User: What surface does this minibinder cover on CasB, a subunit of the CRISPR Cascade complex?

Target: MADEIDAMALYRAWQQLDNGSCAQIRRVSEPDELRDIPAFYRLVQPFGWENPRHQQALLRMVFCLSAGKNVIRHQDKKSEQTTGISLGRALANSGRINERRIFQLIRADRTADMVQLRRLLTHAEPVLDWPLMARMLTWWGKRERQQLLEDFVLTTNKNA

Starting binder: DDDYYRRRFRRAERRYRAALRRGPADPDQAALELWDILDIGDEYLARRGLGDLAYAGYESDDDDYYYFLRRLFA

Here is the predicted structure of the unmutated complex.
């Protein structure tokens, strides 16, 4: 199936969750624990959870959003011809992320990678293009890790 | 000065230990407090011209680097 998850709709749905549902989702320690949370299923069902192709992407997206409602701060790209602010650039722009943490993320195996990423998000409170990040999370792999490092390092050097 | 960094290090350690006691309530807080400790160490070593030691800690796990820093600020 070629359908993509509507990232901005998911972001808005997360922002609109009642405090109790938000608190339940935020207490998980790793993505797979979301499968124990009733509020998680209510959040993701409209976004194609029942399609197995979407499940990993939704787990990654919601786990990252669970850093908090004020943590991932979406900013629209300036035009359709420009690239939005990537995660690597946003982490560098925060001025709060030691490069050591990026290497730990890139080296982390599955599950530990998302735990490290949520910690980065909580610490940085980044301003970024959420749909761009959601696409990165959908296809999360070696290339995406390399691009994250490249964007972080090049942006850090420019800001120095 | 060395006293400034030692005081910052000790304050960060207290926050880290407090976060460890609260562990289940906030699953990431202890890790983030440890990150603050290690960042203080990086800053101190860089100011002392000892950045190579921070790089060595960079490649070790966080607990090993923390142990090193505790001995440094003892």
């Amino acid at each position: 199936m070629a359908d993509e998850i509507d990232a901005m709709a998911l972001y808005r749905a997360w922002q609109q969750l009642d405090n109790g549902s938000c608190a339940q989702i935020r207490r998980v320690s790793e993505p797979d624990e979301l499968r124990d949370i009733p509020a998680f299923y209510r959040l993701v069902q409209p976004f194609g959870w029942e399609n197995p192709r979407h499940q990993q992407a939704l787990l990654r997206m919601v786990f990252c959003l669970s850093a908090g409602k004020n943590v991932i701060r979406h900013q629209d790209k300036k035009s359709e011809q420009t690239t939005g602010i990537s995660l690597g650039r946003a982490l560098a722009n925060s001025g709060r992320i030691n490069e050591r943490r990026i290497f730990q993320l890139i080296r982390a195996d599955r599950t530990a990678d998302m735990v490290q990423l949520r910690r980065l998000l909580t610490h940085a409170e980044p301003v970024l293009d959420w749909p761009l990040m959601a696409r990165m999370l959908t296809w999360w792999g070696k290339r995406e890790r390399q691009q994250l490092l490249e964007d972080f390092v090049l942006t850090t050097n420019k800001n120095a | 000065d060395d006293d400034y960094y030692r005081r910052r290090f000790r304050r960060a350690e207290r926050r880290y230990r407090a976060a460890l006691r609260r562990g289940p309530a906030d699953p990431d807080q202890a890790a983030l407090e440890l990150w603050d400790i290690l960042d203080i160490g990086d800053e101190y070593l860089a100011r002392r011209g000892l950045g190579d030691l921070a790089y060595a800690g960079y490649e070790s796990d966080d607990d090993d680097y923390y142990y090193f820093l505790r001995r440094l600020f003892a």

Reply: It covers a mostly helical, arginine-rich patch running from target N98, R100 and R101 across to R119, T122 and H123. All structures and binding changes here are computed predictions, not observations. The starting binder is the current lead until a variant beats it, and each trial builds on the lead.

User: The first trial makes binder mutations L32→F, L38→G, D62→E and Y65→S. Beforehand, L32 rests on target R119 and T122, L38 grazes R101, D62 bonds with R101 and Q104, and Y65 lies against R100. Is this an upgrade for binding?

Reply: No, it's a large predicted downgrade. No reliable bound arrangement emerges, so the contacts can't show which mutation is responsible.

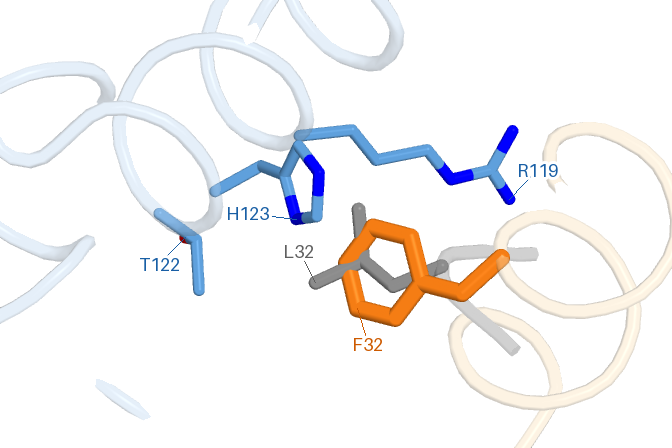
L32→F near target R119, T122 and H123, with the old side chain gray, the new one orange and target residues blue. Here and below, any dashes link polar atoms that lie close in one sampled model; the text counts only contacts that most of the models share.

User: Next come W35→E, A54→G, G57→W and Y58→R. Binder W35 nestles among target R101, Q116, R119, L120 and H123. A54 makes a backbone hydrogen bond with target R100, which G57 brushes, and Y58 covers target E99, R100 and F103. Does this strengthen, weaken or preserve binding?

Reply: Weakens it greatly, by this estimate. The binder can't be placed with confidence. Removing two broadly packed aromatic rings is a plausible cause, though neither change is isolated.

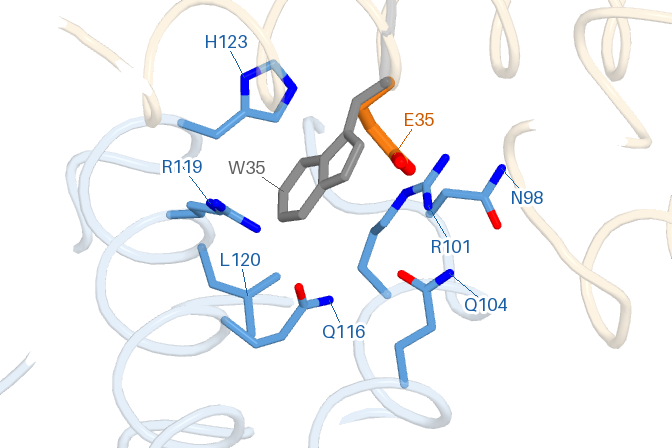
W35→E laid onto the earlier pose, among target R101, Q116, R119, L120 and H123.

User: Gain, loss or no change from L32→F, L38→E and A54→V? The two leucines, on helix 2, meet target R119 and T122 and, faintly, R101, while A54 has its backbone bond with target R100.

Reply: A predicted gain, and all three mutations enter the current lead. F32 keeps the leucine's partners, while V54 only skims R100. E38 forms a salt bridge with target R101, hydrogen-bonds to Q104 and leans on R100. Target R101 also gains bonds with binder W35 and D39, though it loses D62. An acid probably suits this basic spot, but the credit belongs to the set.

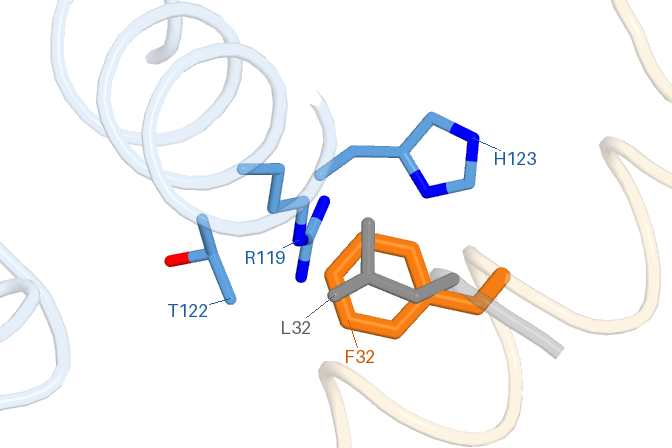
L32→F beside target R119, T122 and H123.

User: Is binding lost with F32→S, V54→W, D61→E and D62→Y? At present F32 sits on target R119 and T122, V54 skims R100, D62 hydrogen-bonds to Q104, and loop residue D61 has no steady partner.

Reply: Yes, predicted binding declines. W54 settles against target E99, R100 and F103, but S32, E61 and Y62 make no lasting contact. The added packing apparently can't repay what is lost elsewhere.

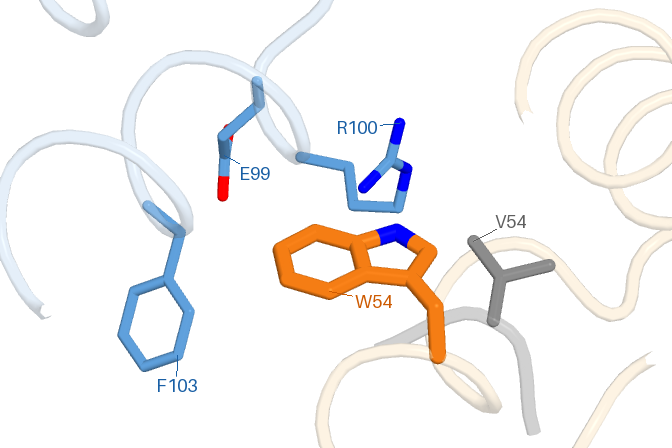
V54→W beside target E99, R100 and F103.

User: G57, on binder helix 3, has a backbone hydrogen bond with target R100. Is G57→S an improvement or a regression?

Reply: A predicted improvement, so S57 joins the current lead. Serine keeps the backbone bond and adds another hydrogen bond to R100. Its small hydroxyl probably helps hold the arginine without crowding it.

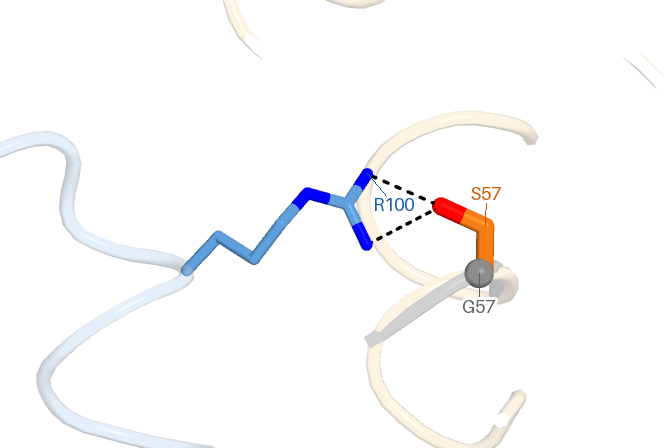
G57→S beside target R100.

User: D28, on helix 2, forms a salt bridge with target R119. Summarise the binding consequence of D28→E.

Reply: Reduced binding is predicted. Glutamate keeps the bridge and also lies along R119, so the contacts don't explain the drop. Perhaps the longer, more flexible side chain costs more to hold in place.

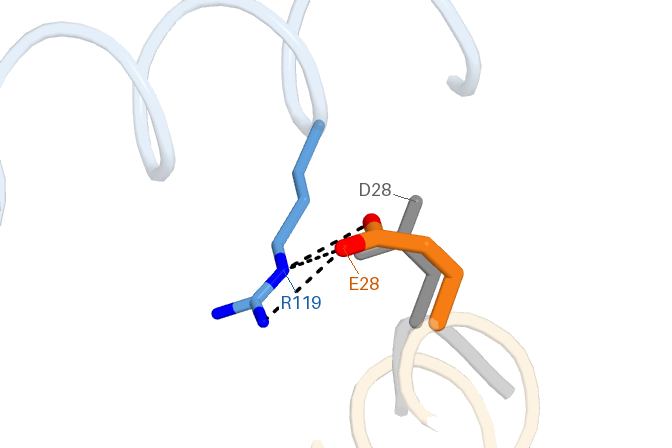
D28→E beside target R119.

User: Is F32→D an upgrade over the current lead, whose phenylalanine rests on target R119 and T122?

Reply: No, it's a steep computed downgrade. D32 touches and hydrogen-bonds to target H123 instead, and binder A31 loses its packing against R119. This spot seems to need nonpolar bulk against the arginine's stalk, even though the nearby charge might invite an acid.

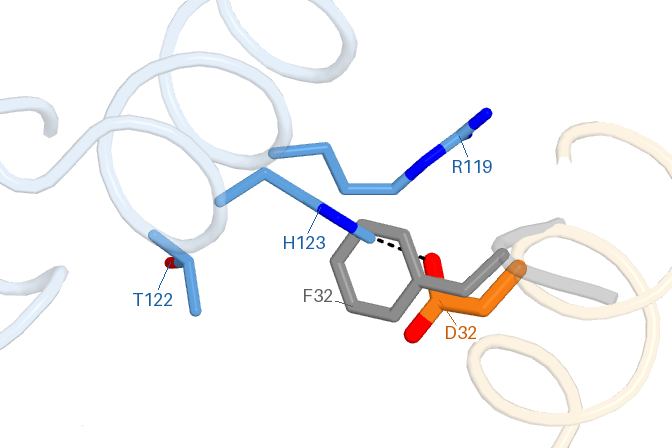
F32→D near target R119, T122 and H123.

User: What is your estimate for D28→Y, E38→G, D62→P and Y65→E? Binder D28 and E38 pair with target R119 and R101 respectively, D62 bonds to Q104, and Y65 lies against R100.

Reply: Binding weakens sharply, by this estimate, and no dependable complex is found. Removing two salt-bridging acids could contribute, as could putting glycine and proline into helices, which both tend to destabilise.

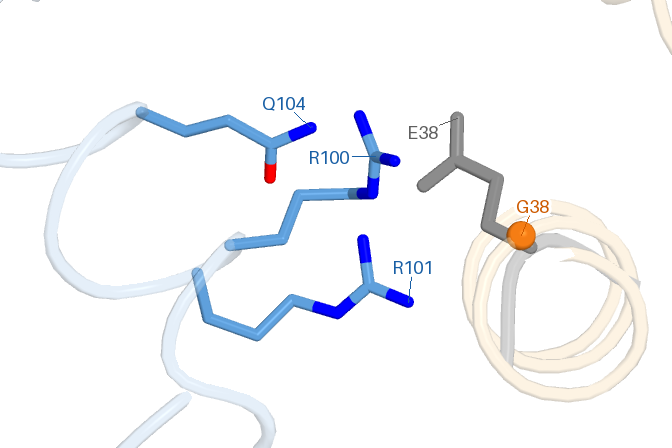
E38→G laid onto the earlier pose, near target R100, R101 and Q104.

User: Gain, loss or no change from D26→G, D28→E and A46→R? Of the old residues, only D28 holds the target steadily, through R119.

Reply: A predicted loss. E28 again pairs with and lies along R119, G26 stays out of contact, and R46 just reaches target N98. D28→E is the natural suspect, since it also loses on its own.

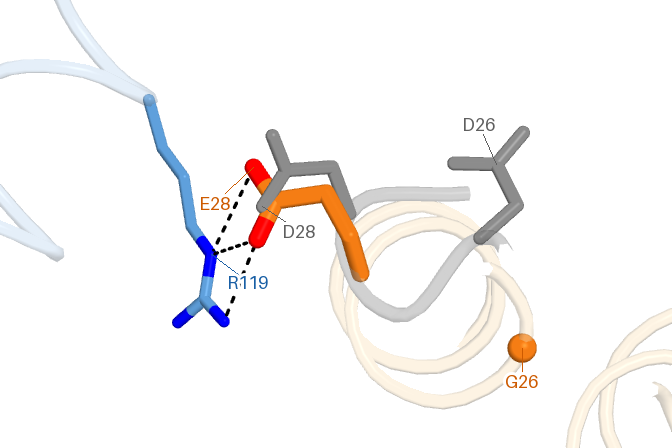
D28→E and D26→G, with target R119.

User: Binder Y58 covers target E99, R100 and F103, hydrogen-bonds to E99 and has a backbone bond with R107. Is binding lost with Y58→E?

Reply: Yes, modelled binding declines severely. E58 still meets R100, F103 and R107, but brings a negative charge close to target E99. Repulsion and the missing ring probably both hurt. Even a largely basic surface has places where an acid fits poorly.

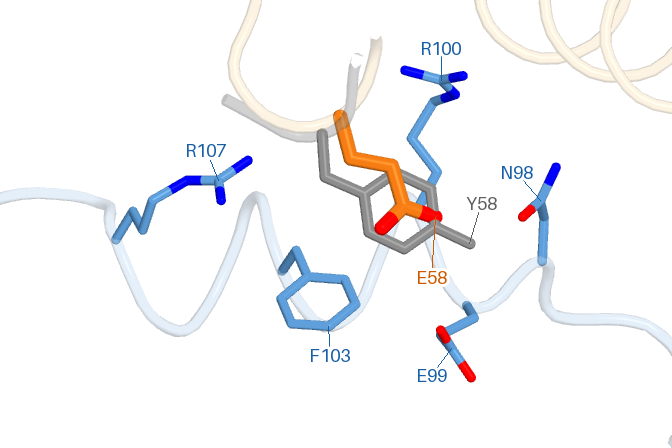
Y58→E near target E99, R100, F103 and R107.

User: Is R22→A, L53→V and Y58→R an improvement or a regression? It replaces the same tyrosine over target E99, R100 and F103, plus two residues without steady target contacts.

Reply: A predicted regression. R58 makes a salt bridge with E99 and touches F103, but no longer rests on R100, while A22 and V53 remain uninvolved. Complementary charge seems not to replace the ring's broad fit, though the other mutations may contribute.

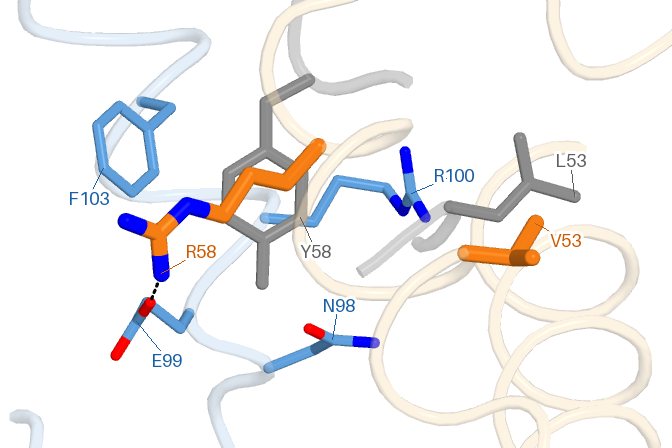
Y58→R and L53→V, with target E99, R100 and F103.

User: Summarise the consequence of F32→L, E38→A, V54→L and D64→Y. F32 covers target R119 and T122, E38 lies on R100 and pairs with R101, V54 grazes R100, and D64 has no regular partner.

Reply: Much reduced binding, as computed. L32 keeps only R119, A38 scarcely reaches its arginines, and L54 and Y64 add nothing new. Target R101 loses its bonds with binder W35, E38 and D39, while picking up D62. This suggests that F32, E38 or both underlie the earlier gain.

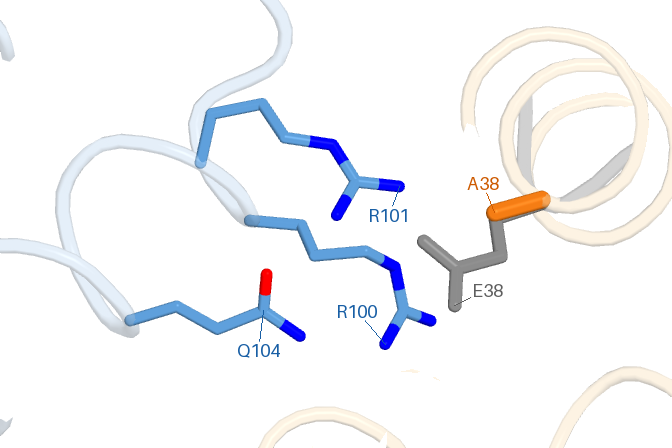
E38→A near target R100, R101 and Q104.

User: Is P27→A, E38→D, V54→I and Y58→W an upgrade? P27 and V54 brush target R119 and R100 respectively, E38 engages R100 and R101, and Y58 bonds to E99 while covering R100 and F103.

Reply: No, it's a major predicted downgrade. A27 and I54 stay marginal. D38 keeps the R101 bridge but loses R100, and W58 keeps its packing but loses the bonds with target E99 and R107. Binder S57 also loses its backbone bond with R100. These conservative swaps suggest that exact reach and hydrogen bonding matter.

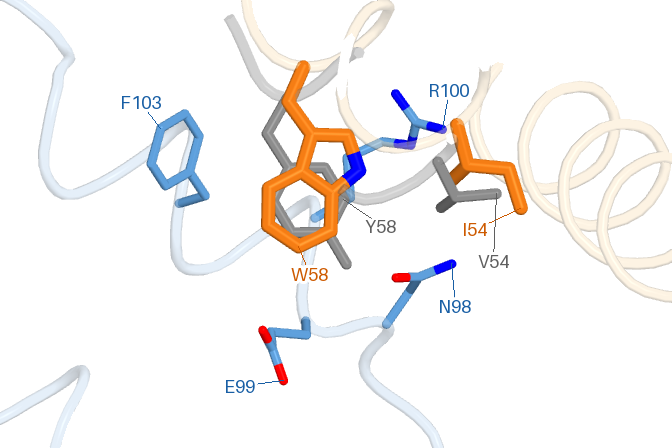
Y58→W and V54→I, with target E99, R100 and F103.

User: Do D39→L, D62→E and Y65→N strengthen, weaken or preserve binding? D39 hydrogen-bonds to target N98 and pairs with R101, while on helix 4, D62 meets target Q104 and Y65 meets R100.

Reply: They weaken it greatly, by this estimate, leaving the binder's placement uncertain. Leucine can make neither of D39's polar bonds, which may matter, but positions 62 and 65 can't be cleared of blame.

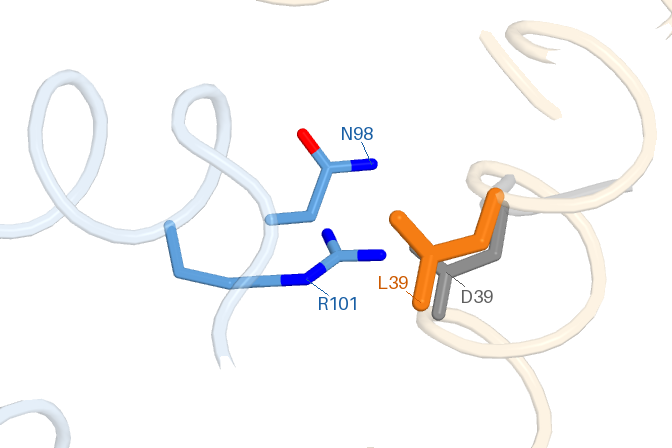
D39→L laid onto the earlier pose, near target N98 and R101.

User: Gain, loss or no change from A46→R, E59→G, S60→I and Y67→A? E59 has a salt bridge with target R107, and the others have no lasting target contact.

Reply: A predicted gain, and all four pass into the current lead. G59 gives up the bridge and only grazes R107, R46 brushes target N98, and I60 and A67 stay off the target. The contacts don't explain this result. An effect on the binder's own shape is possible.

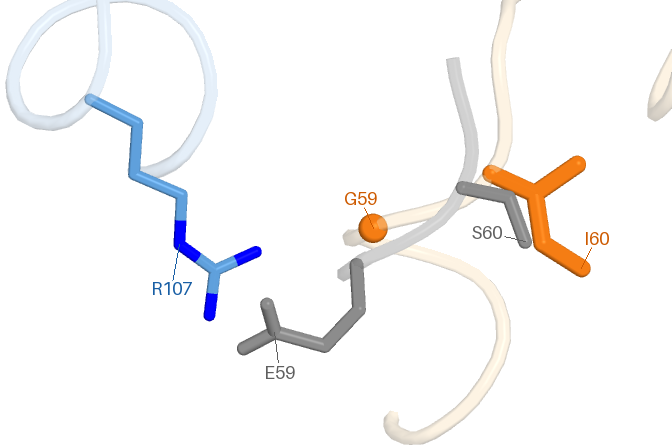
E59→G and S60→I, with target R107.

User: Is binding lost with E33→Y, V54→L, A56→M and S57→F? S57 hydrogen-bonds to target R100, V54 skims it, and E33 and A56 have no steady partners.

Reply: Yes, predicted binding declines steeply. F57 keeps only the backbone bond, binder Y65 also loses a hydrogen bond to R100, and the other new residues don't engage the target. A bulky ring in place of serine's hydroxyl plausibly upsets the bonding around R100, although that mutation isn't isolated.

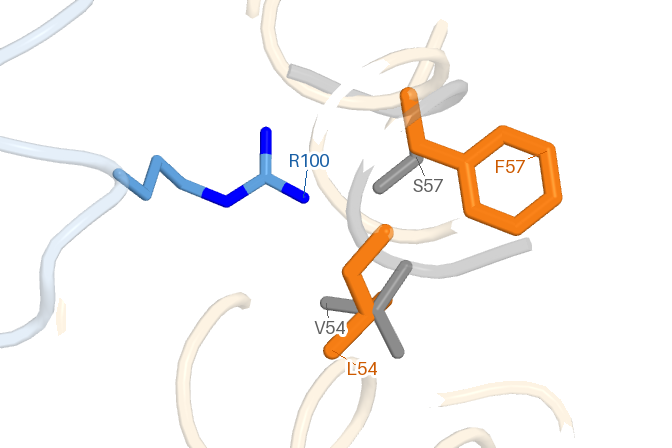
S57→F and V54→L, with target R100.

User: Which design is best overall?

Reply: The one carrying L32→F, L38→E, A46→R, A54→V, G57→S, E59→G, S60→I and Y67→A. It is predicted to bind far better than the start, with a confidently modelled interface.

Final binder: DDDYYRRRFRRAERRYRAALRRGPADPDQAAFELWDIEDIGDEYLRRRGLGDLVYASYGIDDDDYYAFLRRLFA

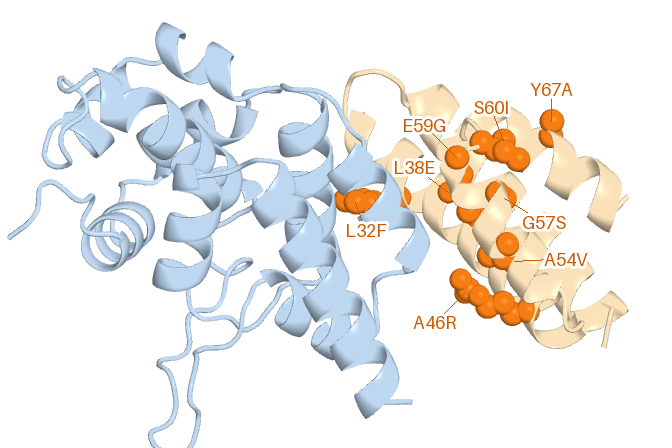
The whole final complex, with the target pale blue, the binder pale orange and side chains that differ from the start as orange spheres.

User: What does this target want from a binder?

Reply: The predictions favor well-placed acids along helix 2: binder D28 for target R119, E38 and D39 for R101, and D42 for R100, with D39 and D42 also bonding to target N98. They favor aromatic packing too, with binder F32 on target R119 and T122, W35 among R101, R119, L120 and H123, and Y58 across E99, R100 and F103. Binder S57 and Y65 supply hydrogen bonds to target R100, as D62 does to Q104.

Single mutations give the clearest case for aspartate at 28, phenylalanine at 32, serine at 57 and tyrosine at 58, while the rest is inferred from contacts and combined changes. The predictions argue against lengthening D28 or putting acids at 32 or 58 and, less directly, against shortening E38, adding bulk at 57 or removing W35 or D39.